Q: Which surface of the target does this nanobody cover? The target is a winged helix-turn-helix domain-containing protein from unclassified Elusimicrobiota, possibly just one domain of it.

Target: METTIGLYAGKIWEYLTRHPKVDVMKLKFELNITSSVLFMAVGWLAREDKISLTQDKNTLFIGLKK

Starting nanobody: QVQLQESGGGLVQAGGSLRLSCTTSGFTDSVIALSWFRQAPGEEREFVGAILAVVGYADYADSVKGRFTISRDNAKNTFYLQMNSLKTEDTAVYYCAKLGRDPDSGGGLPKLYWGQGTQVTVSS

The two are predicted to dock like this:
Amino acid sequence: METTIGLYAGKIWEYLTRHPKVDVMKLKFELNITSSVLFMAVGWLAREDKISLTQDKNTLFIGLKK
Amino acid sequence: QVQLQESGGGLVQAGGSLRLSCTTSGFTDSVIALSWFRQAPGEEREFVGAILAVVGYADYADSVKGRFTISRDNAKNTFYLQMNSLKTEDTAVYYCAKLGRDPDSGGGLPKLYWGQGTQVTVSS
Repeated sequence: METTIGLYAGKIWEYLTRHPKVDVMKLKFELNITSSVLFMAVGWLAREDKISLTQDKNTLFIGLKK
Repeated sequence: QVQLQESGGGLVQAGGSLRLSCTTSGFTDSVIALSWFRQAPGEEREFVGAILAVVGYADYADSVKGRFTISRDNAKNTFYLQMNSLKTEDTAVYYCAKLGRDPDSGGGLPKLYWGQGTQVTVSS
């Protein structure tokens, strides 16, 4: 599981360089992964201060941090 | 001294409720994401739900959606799994899991930490 989380953290990072703001559930669909893998990978990127998270009601958006 | 500890398991009748706790300690960072899994005897470990703690955004497996809720204690690094309308098929050992830094890599690589599990038994 750790290897998979690191792999998808990299894939999310690369995706965000092309799509500066994305709905987390769209990202889950595009990567075809579980919420566990997605949230851990997103959490890792946020912990590394590489992404921003913005919640608007029931939608969570992810973007690159400048 | 990184630790995850589940508690609150036990025997409960079908239709009843139970709240599990996952206490996190020894992490140098805020807990950003936490997942709950379960495993019945002879089965593979199954995803139950996950929360992005910093924003409180949670998602659940279809089999538990509407019945289970993940929450946290803002003051205590404790996460909860509230289980309502329990069914016999919810019987399992429940685990919490969190991603942290791998100390052997100098903290540059992720490491997945698991609790020891807590047994939930739902009787008919």

A: It covers a mostly helical face. At the centre is the target helix running from S35 to R47, which exposes the hydrophobic F39, M40 and W44. The target's N-terminus borders this patch, as does a region around V24, M25 and L60. All structures and binding outcomes here are computed predictions, and none comes from an assay. Numbering is sequential along each chain and follows no antibody scheme.

Q: How does the mutant L52I+R101Y compare with the start, our first incumbent?

A: L52 in CDR2 rests on target F39 and V42, while R101 in CDR3 lies against target W44 and R47 and forms a salt bridge with E48. The mutant is a poorer predicted binder and is set aside. It has no reliable modelled pose, so contacts cannot explain the loss, and neither replacement can be singled out.

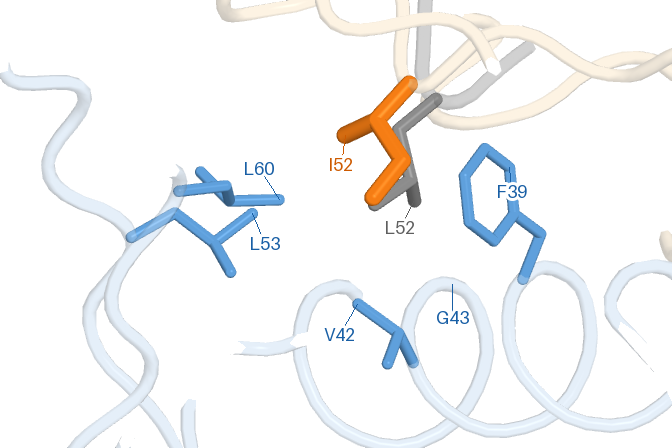
L52I near target F39 and V42, with the old side chain in gray, the new one in orange and target residues in blue. Each close-up shows one of several predicted models, with close polar atoms joined by dashes; a bond that most other predictions lack is treated as absent in the text.

Q: What does L112F do?

A: L112 in CDR3 touches target M1, E2 and M40, with a backbone hydrogen bond to E2. The mutant scores level with the incumbent, which stays. Phenylalanine keeps those contacts and adds target I5, and binder A33 now meets M40, yet the extra packing seems to bring little.

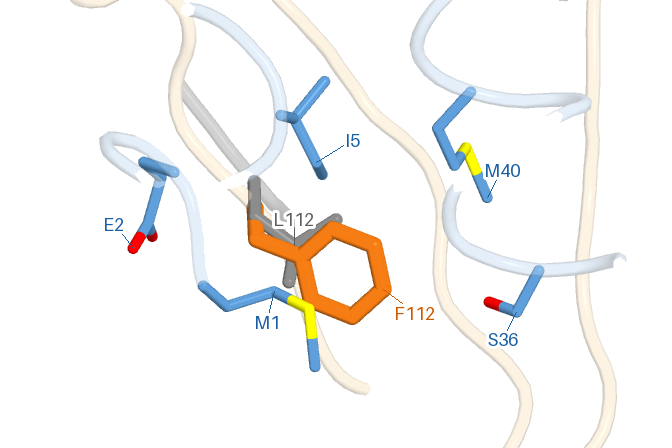
L112F among target M1, E2, I5 and M40.

Q: And its neighbour, K111H?

A: K111 only grazes target E2. Predicted binding is essentially unchanged, and lysine is kept. Histidine grazes E2 too, which suggests that neither side chain contributes much.

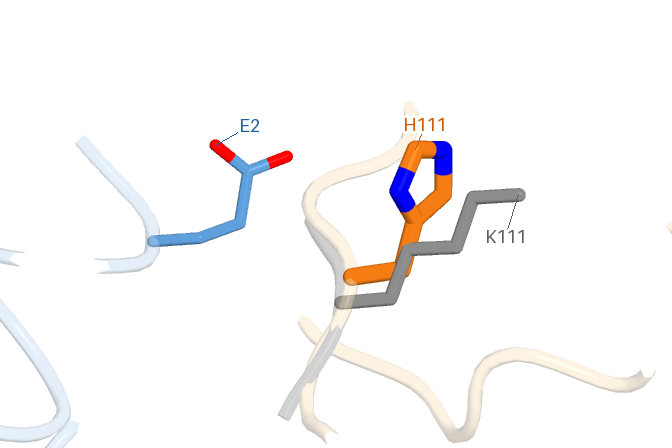
K111H beside target E2.

Q: What about two methionines, L52M+L99M?

A: L52 covers target F39 and V42. L99 in CDR3 sits against target I5, M40 and W44 and makes a backbone hydrogen bond to R47. The pair gives a predicted loss, and no pose is trustworthy. Flexible methionine may cost more to hold in place than leucine, but the loss could come from either site.

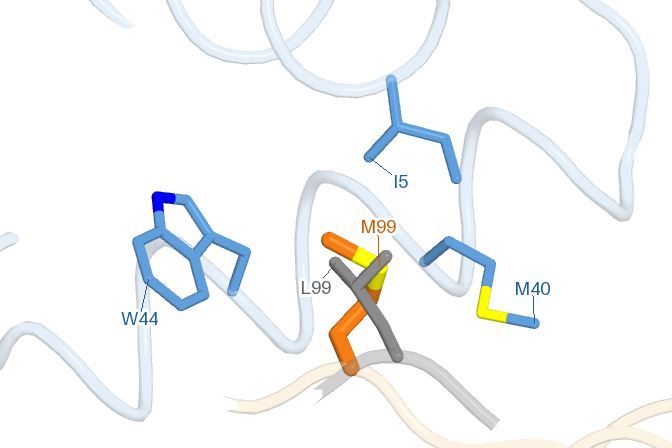
L99M near target I5, M40 and W44.

Q: How does I32Q fare in CDR1?

A: I32 leans on target G43, A46 and R47. The mutant is expected to bind about as well as the incumbent and is not carried forward. Glutamine retains G43 and R47 but lets go of A46, so a hydrophobic side chain appears optional here.

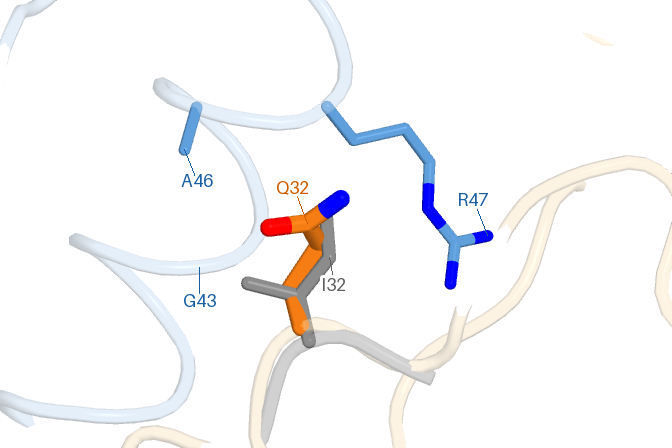
I32Q against target G43, A46 and R47.

Q: What happens with a charge at position 112, L112D?

A: The leucine contacts target M1, E2 and M40 and has its backbone bond to E2. Again the prediction hardly moves, and the start remains the incumbent. Aspartate merely brushes target I5 and M40, binder F47 loses target S35, and binder K98 is no longer close to the like-charged target R47. These changes may offset one another, or the leucine's contacts may be worth little.

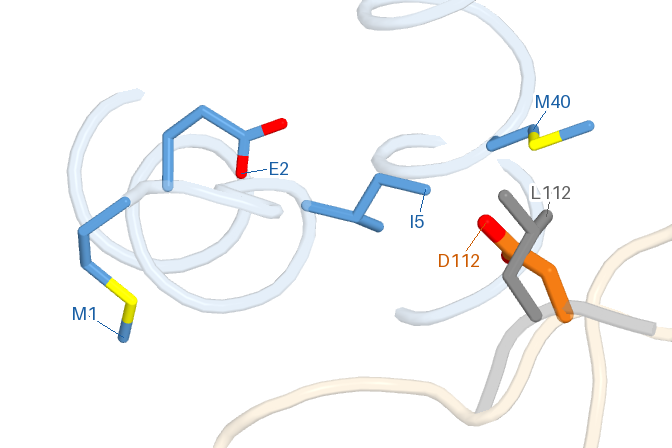
L112D with target M1, E2, I5 and M40.

Q: What comes of R101P+L112I?

A: R101 bridges to target E48 and lies on W44 and R47, placing its positive charge near that of R47. L112 touches target M1, E2 and M40. This mutant is a better predicted binder and becomes the incumbent.

Proline still contacts W44 and R47 without the salt bridge, and isoleucine adds target I5 to the leucine's contacts. Elsewhere binder Y57 gains target Q55, while binder I32, V55 and D59 each shed some packing. Proline may relieve charge repulsion and stiffen the loop, but neither replacement appears alone, so the credit belongs to the pair.

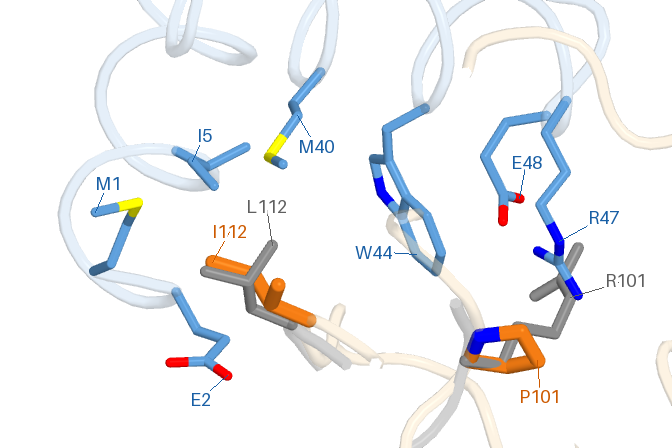
R101P+L112I with target M1, E2, I5, M40, W44, R47 and E48.

Q: On that background, what does L99Y do?

A: L99 lies among target I5, M40 and W44. The mutant scores above the incumbent and takes its place. Tyrosine keeps these contacts, reaches target E2 and hydrogen-bonds to its backbone. Binder F37 also gains target M1, while binder Y57 loses Q55. The ring probably fills the hydrophobic patch more fully, with its hydroxyl finding a polar partner at the edge.

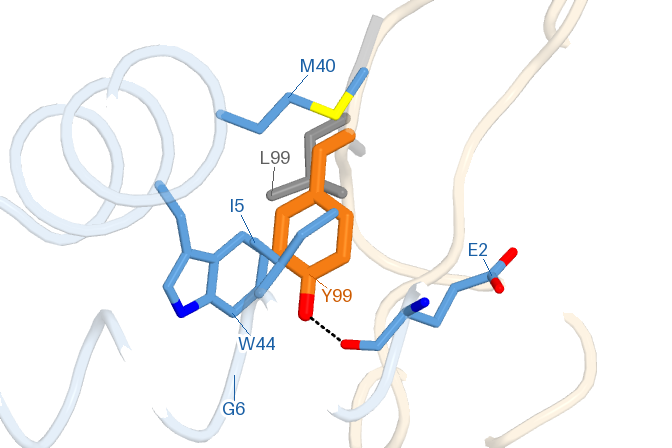
L99Y among target E2, I5, M40 and W44.

Q: What is the effect of L52D?

A: L52 presses against target F39 and V42. The predicted loss is large, and leucine stays. No dependable pose emerges, but a likely cause is the cost of stripping water from a carboxylate to set it against nonpolar side chains.

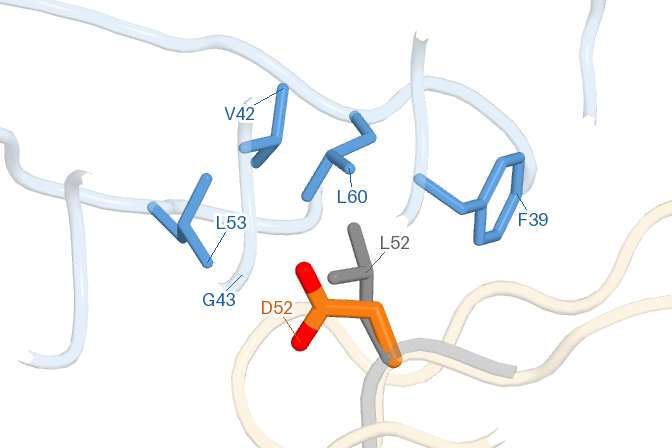
L52D, overlaid on the incumbent's pose, near target F39 and V42.

Q: Staying in CDR2, how about D59H?

A: D59 forms a salt bridge with target K28, hydrogen-bonds to target S35 and touches F39. The mutant is expected to be a stronger binder, so D59H joins the incumbent. Histidine gives up the salt bridge, keeps S35 and F39, and lies against target M25, while binder Y57 regains Q55. A ring that can both pack and hydrogen-bond seems to suit this spot better than a negative charge.

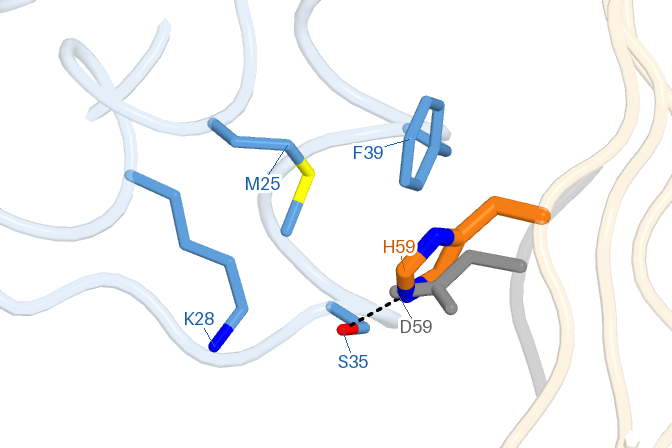
D59H among target M25, K28, S35 and F39.

Q: What if both tyrosines change, in Y57F+Y99L?

A: Y57 in CDR2 contacts target V24, F39, Q55 and L60. Y99 spans target E2, I5, M40 and W44 and bonds to the E2 backbone. This mutant scores below the incumbent. F57 keeps the same partners, whereas L99 loses E2 and the hydrogen bond, and binder K111 also parts from E2. That points toward position 99, though the missing hydroxyl at 57 could matter too.

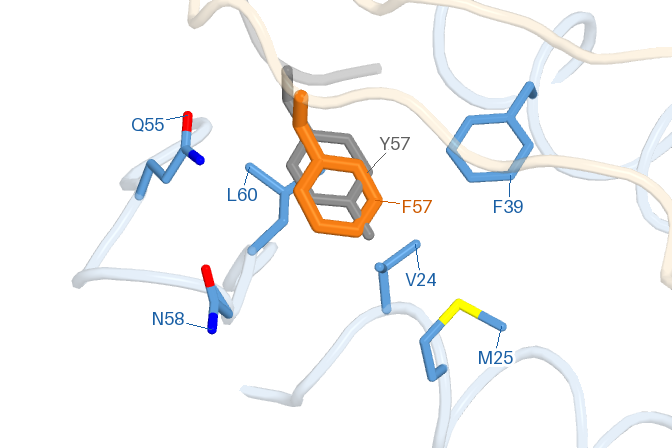
Y57F near target V24, F39, Q55 and L60.

Q: How does D29S+Y99G turn out?

A: D29 in CDR1 lies against target R47 in a salt bridge, and Y99 covers target E2, I5, M40 and W44. The result is a much poorer predicted binder. Serine hydrogen-bonds to R47, but glycine scarcely reaches M40. Binder P101 and K111 also lose R47 and E2, respectively. An emptied hydrophobic patch, a looser loop and the lost ion pair could all contribute.

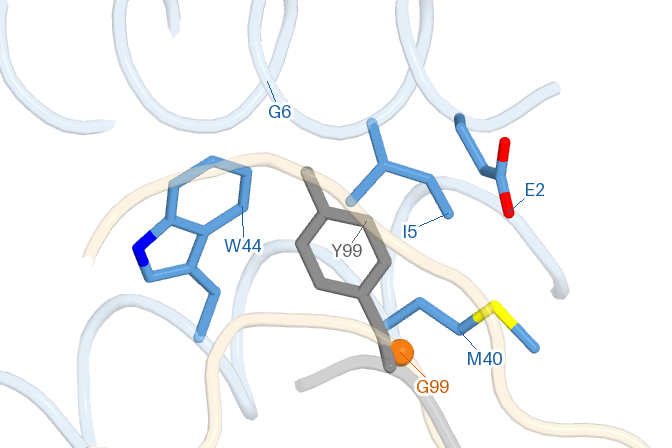
Y99G with target E2, I5, M40 and W44.

Q: And Y99M by itself?

A: The tyrosine touches target I5, M40 and W44 and is hydrogen-bonded to the E2 backbone. Methionine brings a predicted loss. It retains I5 and M40 but misses E2 and W44. With only this position changed, the result suggests that a hydrophobic chain cannot fully stand in for the ring and hydroxyl.

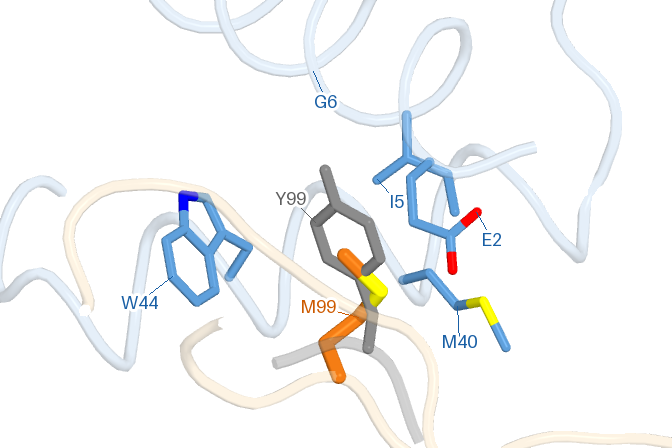
Y99M among target E2, I5, M40 and W44.

Q: What does Y57R give?

A: Y57 nestles against target V24, F39, Q55 and L60. The mutant is expected to be a far weaker binder. Its placement is too uncertain to read contacts from, but a flexible, charged side chain is plausibly a poor match for this largely nonpolar surface.

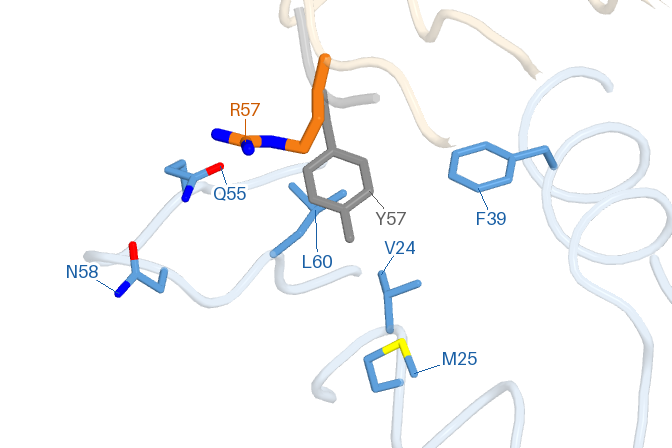
Y57R near target V24, F39, Q55 and L60.

Q: How does the combination Y99M+P101V compare?

A: Y99 engages target E2, I5, M40 and W44, and P101 rests on W44 and R47. The mutant scores below the incumbent. Methionine reaches W44 this time, along with I5 and M40, but neither it nor binder K111 holds E2. Valine keeps only W44. Since Y99M alone is already a predicted loss, the effect of valine is unclear.

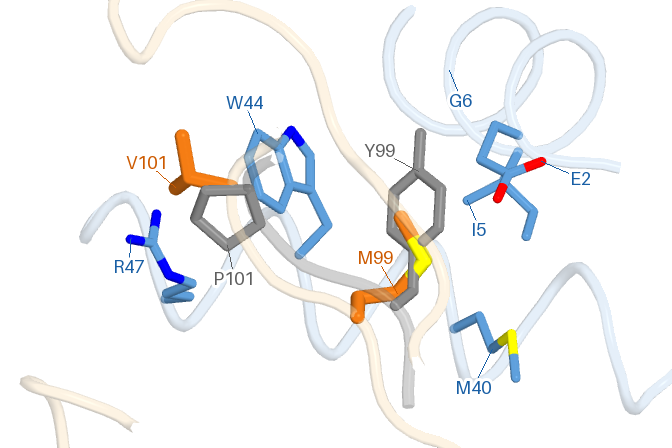
Y99M+P101V with target E2, I5, M40, W44 and R47.

Q: What about D29W+Y99S?

A: D29 pairs with target R47, and Y99 stretches from target W44 across M40 and I5 to E2. This is a poorer predicted binder. Tryptophan only skims R47, while serine touches M40 and hydrogen-bonds to its backbone. Binder P110 gains target I5 and G6, as K111 loses E2 and I112 loses M40. The loop may partly compensate for the missing ring, but the two replacements cannot be judged separately.

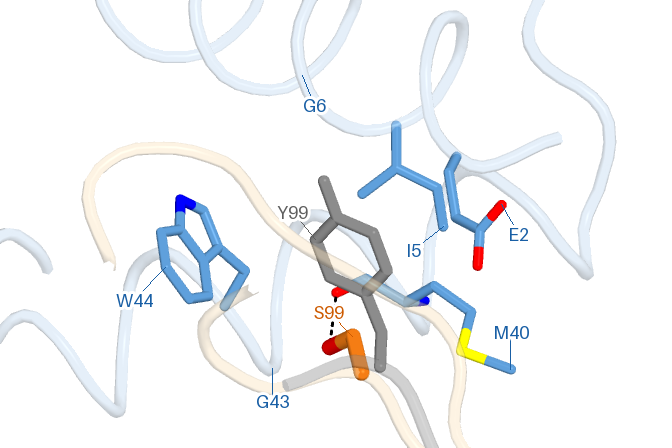
Y99S near target E2, I5, G6, M40 and W44.

Q: How does a different ring do, in Y57H?

A: The tyrosine sits on target V24, F39, Q55 and L60. The mutant scores far below the incumbent. Histidine keeps all but V24 and even hydrogen-bonds to Q55. Its smaller, more polar ring probably covers the hydrophobic surface less well, although the contacts alone hardly explain so large a drop.

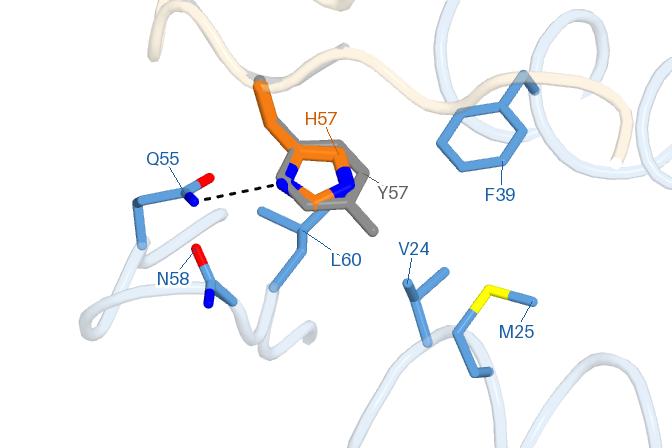
Y57H among target V24, F39, Q55 and L60.

Q: What happens with S35G in the binder's CDR1?

A: Binder S35 makes only glancing contact with target M40. Its replacement gives a large predicted loss, with no credible pose. So faint a contact does not account for that, and the serine may instead support the nanobody's local structure, which glycine could loosen.

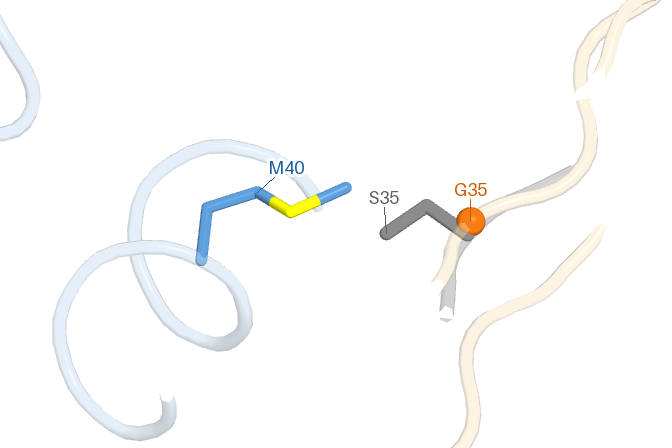
Binder S35G near target M40.

Q: Which design stands highest overall?

A: The incumbent carrying D59H+L99Y+R101P+L112I. It is a far better predicted binder than the start, and its interface is modelled with confidence.

Its sequence is: QVQLQESGGGLVQAGGSLRLSCTTSGFTDSVIALSWFRQAPGEEREFVGAILAVVGYAHYADSVKGRFTISRDNAKNTFYLQMNSLKTEDTAVYYCAKYGPDPDSGGGLPKIYWGQGTQVTVSS

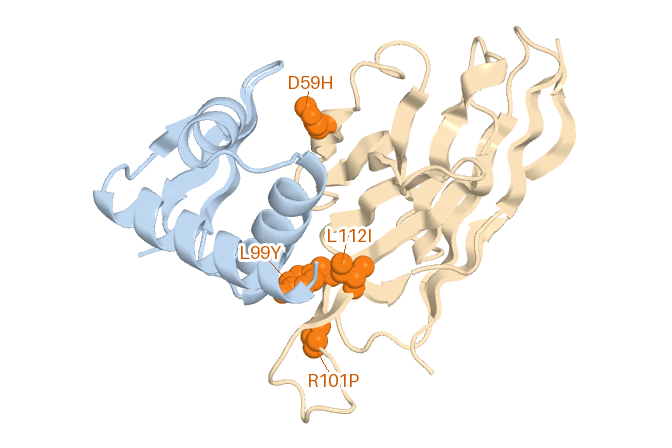
The whole final complex, with the target in pale blue, the binder in pale orange and side chains that differ from the start as orange spheres.

Q: So what does this target want from a binder?

A: The predictions favor covering two hydrophobic patches. Around target F39, they favor leucine at binder position 52, a large aromatic ring like tyrosine at 57, and histidine at 59, which packs while bonding to target S35. Around target I5, M40 and W44, they favor tyrosine at 99, whose ring covers the patch and whose hydroxyl can reach the E2 backbone. Binder P101 and I112 are favored as a pair, while positions 32, 111 and 112 tolerate the single replacements tried.

The predictions argue against aspartate at 52, arginine or histidine at 57, smaller or nonaromatic side chains at 99, and glycine at binder position 35. The salt bridge from binder D29 to target R47 remains, though its worth is never isolated, and those to target K28 and E48 both vanish in mutants with predicted gains. On this surface, close nonpolar packing with well-placed hydrogen bonds appears to count for more than keeping every ion pair.